# Nanobody design against a Pseudoalteromonas peptidase domain

The target is a Peptidase S24/S26A/S26B/S26C domain-containing protein from Pseudoalteromonas.

Target sequence: MALIISNFNKLNNYADLPSGVSGLIEKNKDATFYGIASGRSMEGVGIFDGDLLLIDRSARVRQGDVIVVVYNGQFVCKIADLKNNQLVSASDDYPPVKIKESDEYNLEGVVTSSVRMHRGSVKGTL

Starting nanobody, numbered sequentially along the chain: QVQLQESGGGLVQPGGSLRLSCAASGTTKVPENLGWYRQAPGKERELVASISKYGASIYAESVEGRFTISRDNVKNTLYLQMNSLKPEDTAMYYCRDFESKSWGQGTQVTVSS

All structures and binding outcomes here are computed predictions, and none comes from an assay.

## CDR1, CDR2 and their partners

The E32K/I58A variant, modelled with the target, seems a weaker binder than its parent, the starting design. Binder E32 has no steady contact, while I58 in CDR2 rests on target V61, L82 and L107. Alanine offers less hydrophobic surface and lysine reverses a charge, but the variant has no reliable pose to show which matters.

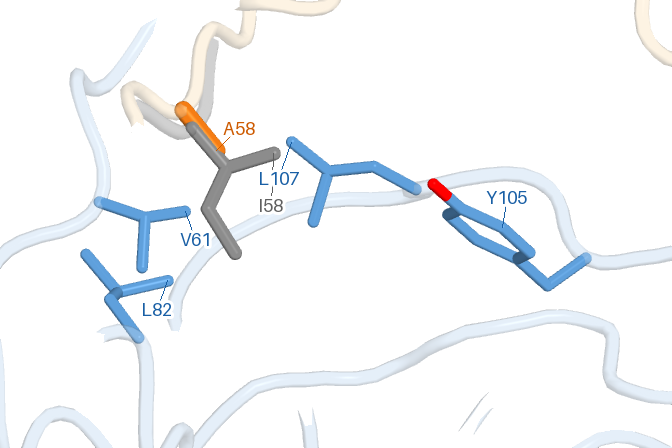
Binder I58A near target V61, L82, Y105 and L107, with the old side chain gray, the new one orange and the target blue. Each close-up shows one of several predicted models, with close polar atoms joined by dashes; the description keeps to bonds found in a majority of the models.

On this prediction, V30I with N33L would weaken binding. Binder V30 makes no lasting contact, but N33 in CDR1 lies against target N106 and hydrogen-bonds to the backbone of L107. Leucine has no polar side-chain group, which may be why the model cannot settle on a pose.

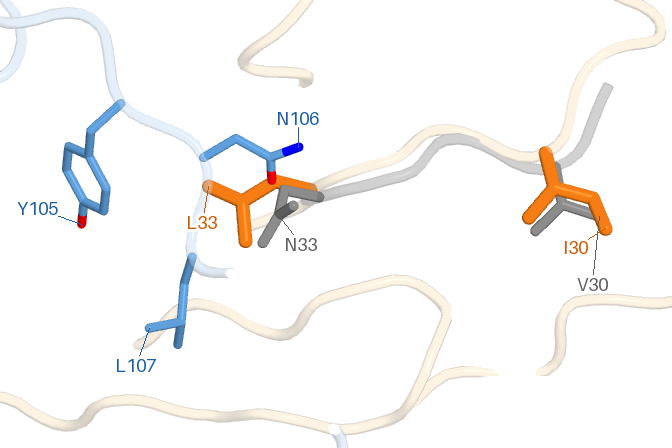
Binder N33L and V30I, with target Y105, N106 and L107.

Predicted binding after N33D and S57A is much reduced, and the placement is uncertain. Aspartate keeps the shape of binder N33 but lacks its hydrogen-bond donor. Binder S57 pairs backbone to backbone with target A59 and V61, which alanine could in principle still do.

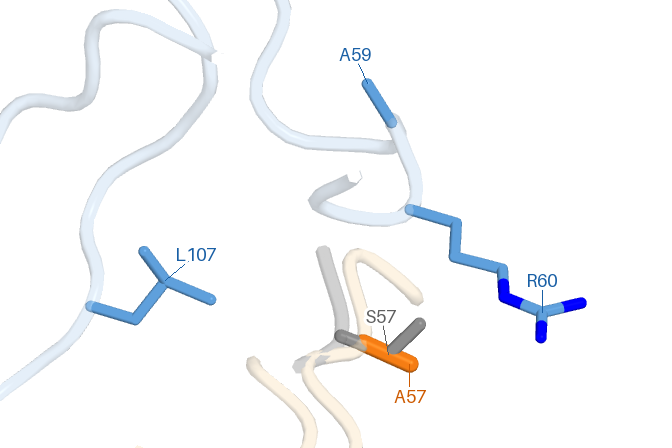
Binder S57A laid onto the parent's pose, with target A59, R60 and L107.

Relative to the parent, N33L with K101G gives a far poorer predicted binder, with no dependable pose. Besides losing the amide at binder position 33, it removes the CDR3 lysine that forms a salt bridge with target E104.

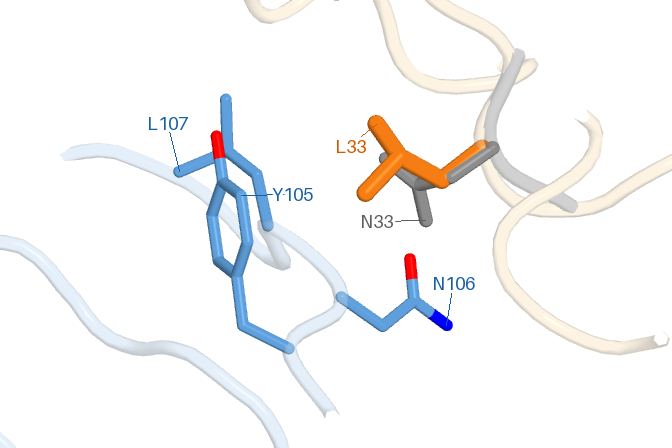
Binder N33L beside target Y105, N106 and L107.

## CDR3 and the loop around target R60

The modelled Y59E/F98H variant seems to bind no differently. Binder Y59 leans on target R60, and glutamate turns that contact into a salt bridge. In CDR3, F98 only grazes target Y105 and N106, whereas histidine settles against D103. Binder K101 loses its bridge to target E104, so gains and losses may cancel. The parent stays.

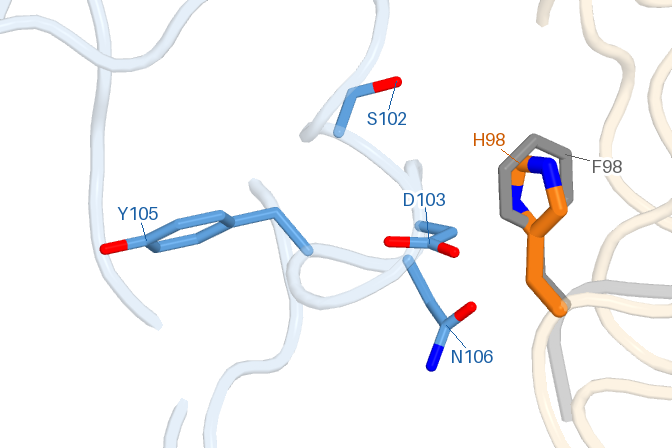
Binder F98H among target S102, D103, Y105 and N106.

S57A with K101R is predicted to weaken binding greatly, and no clear pose emerges. Arginine keeps the charge that binder K101 presents to target E104, so suspicion falls on the lost serine, though neither swap is tested alone.

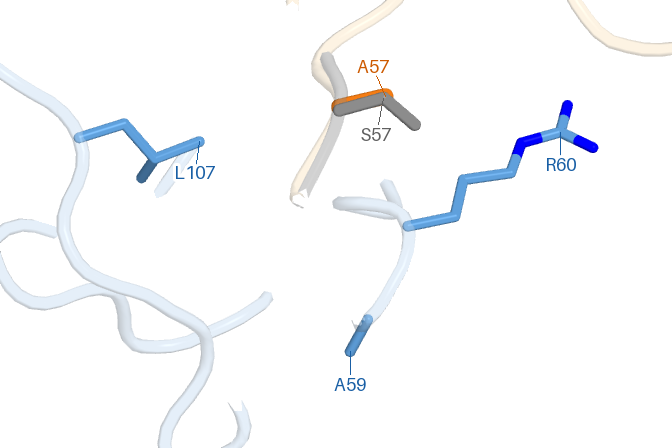
Binder S57A near target A59, R60 and L107.

After S57D and F98Y, computed binding is reduced. Aspartate puts a charge where the binder's backbone meets target A59 and V61, and tyrosine adds a hydroxyl to a marginal CDR3 contact. The pose is too uncertain to separate their effects.

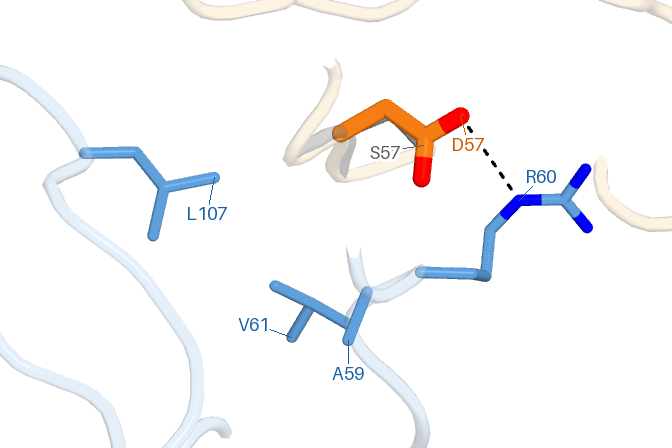
Binder S57D with target A59, R60, V61 and L107.

Against the parent, T28D with I58L makes an equivalent binder in the model, and is not kept. Binder position 28 in CDR1 has no steady contact either way. Leucine at 58 holds target V61 and L82 and trades L107 for I99, suggesting that this hydrophobic patch accepts more than one shape.

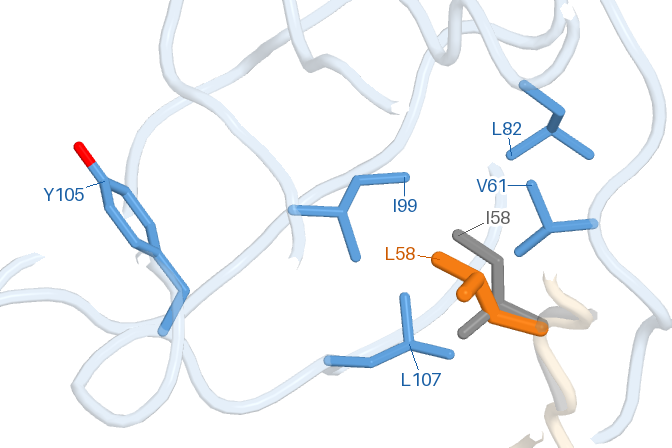
Binder I58L against target V61, L82, I99, Y105 and L107.

The S57G/Y59T variant looks a weaker binder when modelled, and its position on the target is unresolved. Glycine may loosen the binder backbone that pairs with target A59 and V61, while threonine has less reach toward target R60 than tyrosine.

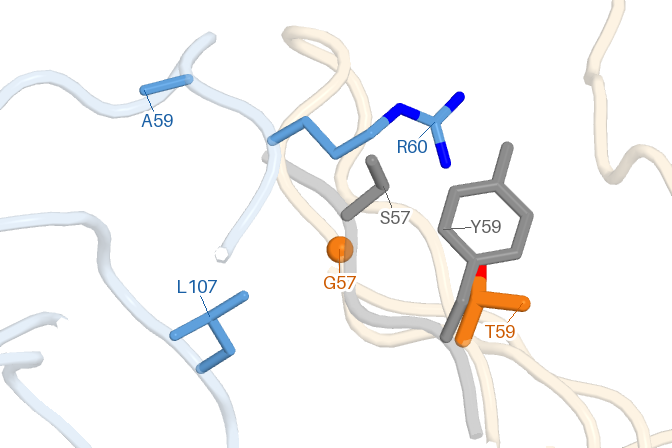
Binder S57G and Y59T, with target A59, R60 and L107.

On this prediction, N33Q with Y59H would strengthen binding, and this variant becomes the parent. Binder Q33 retains an amide, the contact with target N106 and the bond to the L107 backbone. Binder H59 still lies against target R60 but now hydrogen-bonds to it, as does the backbone of framework F67. That better-held arginine is a plausible source of the gain, although glutamine may contribute.

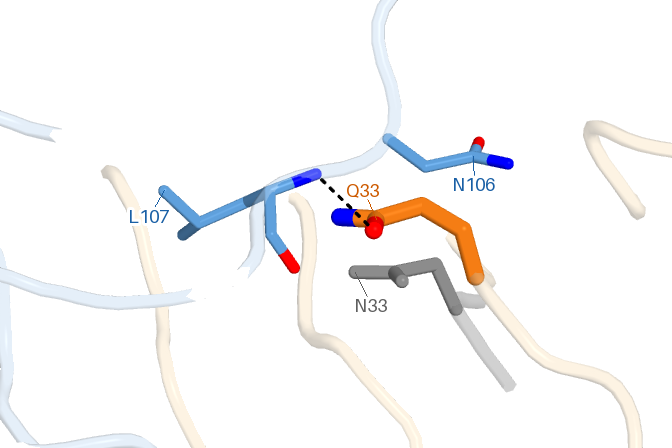
Binder N33Q beside target N106 and L107.

## CDR2 along target R57 to V61

Predicted binding after Y54Q and H59Q is about unchanged, so the parent stays. Binder Y54 both touches and hydrogen-bonds to target R57, and glutamine keeps only the touch. Binder Q59 just brushes target R60 and L82, and the bond from binder F67 disappears. These losses do not explain the even result, and they caution against crediting the R60 bonds too heavily.

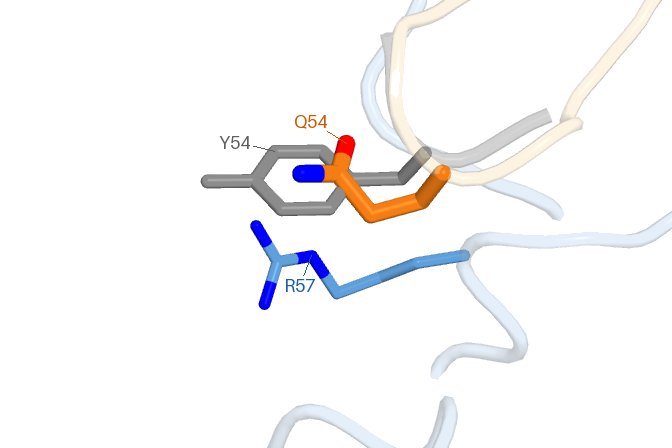
Binder Y54Q next to target R57.

Compared with the parent, Q33A with S57L is a far poorer predicted binder, without a trustworthy pose. Alanine removes the binder amide facing target L107, and leucine may crowd the backbone pairing with target A59 and V61.

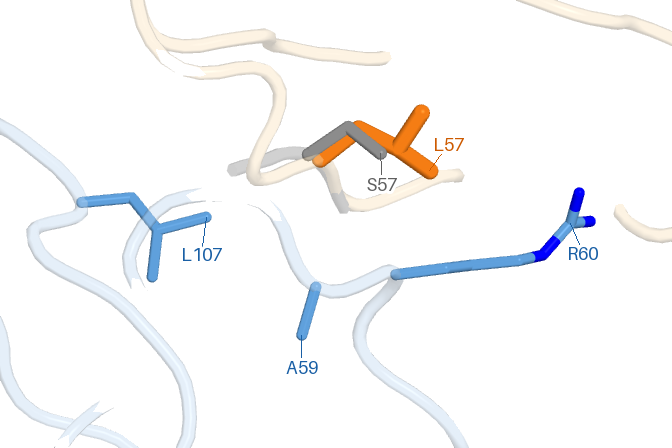
Binder S57L near target A59, R60 and L107.

The modelled A56V/S57M variant seems a much weaker binder. Binder A56 pairs its backbone with target R57 and sets its methyl against L107, directly beside the pairing made by binder S57. Enlarging both side chains could hold the backbones apart, though no firm pose confirms it.

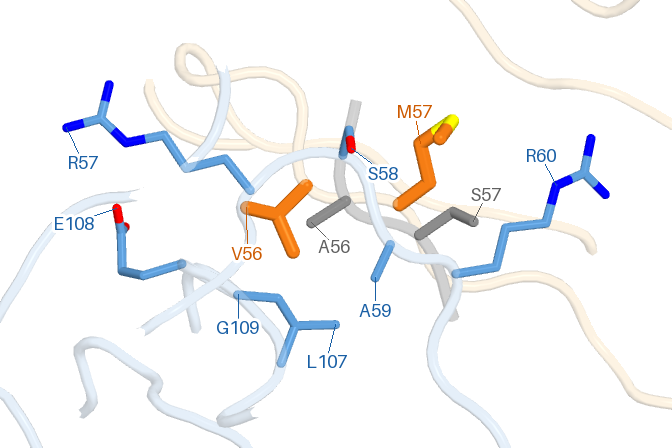
Binder A56V and S57M, with target R57 to R60 and L107 to G109.

Y54L with A56D is expected to weaken binding sharply, and the model finds no convincing placement. Leucine cannot make the hydrogen bond from binder Y54 to target R57. Aspartate would bring a charge against hydrophobic target L107, probably a poor substitute for a methyl.

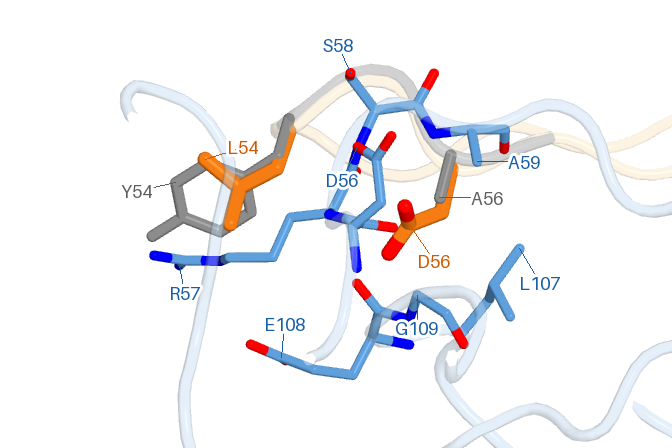
Binder A56D and Y54L laid onto the parent's pose, with target D56 to A59 and L107 to G109.

After Y54I and F98L, modelled binding is reduced. Binder I54 still touches target R57 but loses the hydrogen bond. Binder F98, which in this parent rests on target D103, gives way to a leucine with no steady contact. Since Y54Q lost that bond without an evident penalty, the missing CDR3 ring or a nonpolar group beside the arginine may matter more.

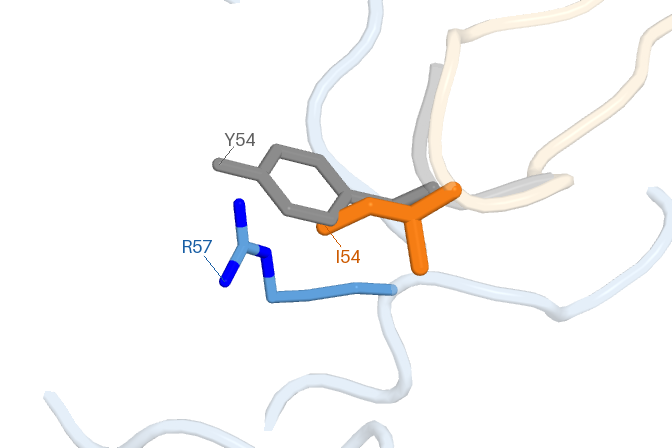
Binder Y54I next to target R57.

## Target E101 to N106 and the CDR2 flank

Relative to the parent, E99N with K101L makes a far better predicted binder, and both swaps carry forward. Binder E99 has no steady partner, whereas asparagine hydrogen-bonds to target N106. Binder L101 packs against target E104 in place of the lysine's salt bridge. Removing the glutamate may also ease repulsion from this acidic loop, although the swaps cannot be credited separately.

The surrounding contacts shift too. Binder Q33 reaches target Y105, and binder R45 and R96 regain their holds on target E101, by a salt bridge and a backbone hydrogen bond respectively. Binder E44 and R96 lose salt bridges to target K100 and D103, and binder L47 leaves target I99.

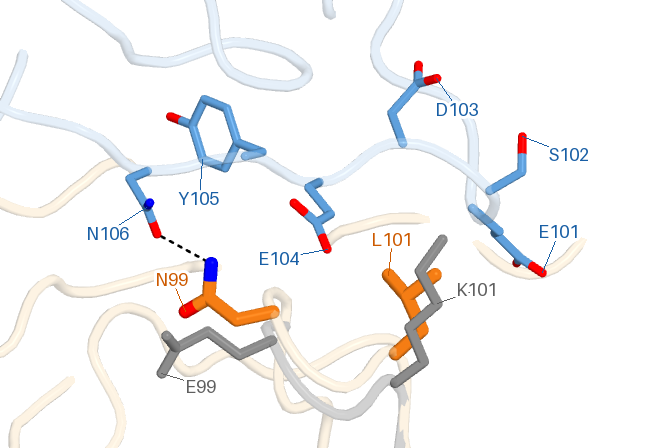
Binder K101L and E99N along target E101 to N106.

The I58A/R96H variant, modelled on the target, appears a stronger binder and becomes the parent. Binder A58 keeps target V61 but lets go of L82. In CDR3, H96 only skims target E101, giving up the arginine's hydrogen bond, while framework L47 comes to rest on target N85. The contacts do not readily explain the gain. I58A also appeared in the first, weaker variant, so either E32K was the liability there or the alanine depends on its context.

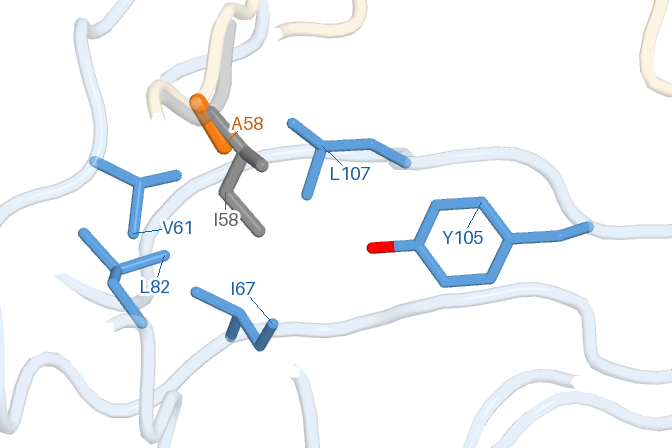
Binder I58A with target V61, I67, L82, Y105 and L107.

On this prediction, S57D with F98Y would make binding far weaker. This time the pair has a pose to inspect. Binder D57 keeps the backbone bonds to target A59 and V61 and adds a salt bridge with R60, but binder H59 no longer packs on that arginine and binder E64 loses its bridge to it. Binder Y98 lies on target Y105 just as phenylalanine does. The aspartate seems to compete for R60 with its existing partners, though the tyrosine cannot be cleared.

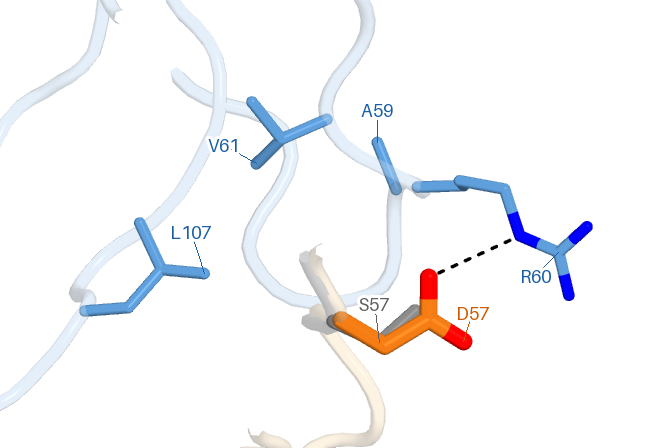
Binder S57D among target A59, R60, V61 and L107.

## The whole interface

The best design overall carries N33Q, I58A, Y59H, R96H, E99N and K101L. It is predicted to bind far better than the start, with a confidently modelled interface.

Final sequence: QVQLQESGGGLVQPGGSLRLSCAASGTTKVPEQLGWYRQAPGKERELVASISKYGASAHAESVEGRFTISRDNVKNTLYLQMNSLKPEDTAMYYCHDFNSLSWGQGTQVTVSS

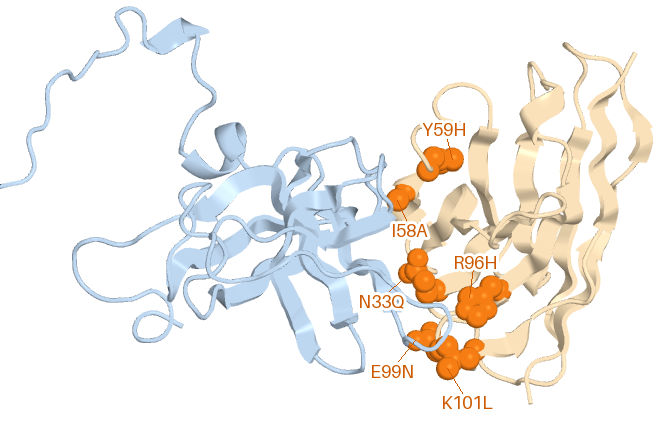
The final complex, with the target pale blue, the binder pale orange and the side chains that differ from the start as orange spheres.

The predictions favor a CDR2 whose backbone pairs with target R57, A59 and V61, with alanine at binder position 56 and serine at 57. Every variant that changes either does worse, though always alongside another swap. Binder position 58 can be a small or medium aliphatic residue against target V61, and Y54 covers target R57. Target R60 is well served by binder H59, E64 and the F67 backbone, and a further acid at binder position 57 is best avoided.

Along target Y105 to L107, the models prefer an amide at binder position 33, a ring at 98 and asparagine at 99. Variants with leucine, alanine or aspartate at 33 all fare worse. At the target's acidic loop, binder R45 and W103 hold target E101, while binder L101 lies against target S102 and E104 without needing a positive charge. Overall, the predictions favor close backbone pairing and neutral hydrogen bonds, and an extra salt bridge does not by itself bring better computed binding.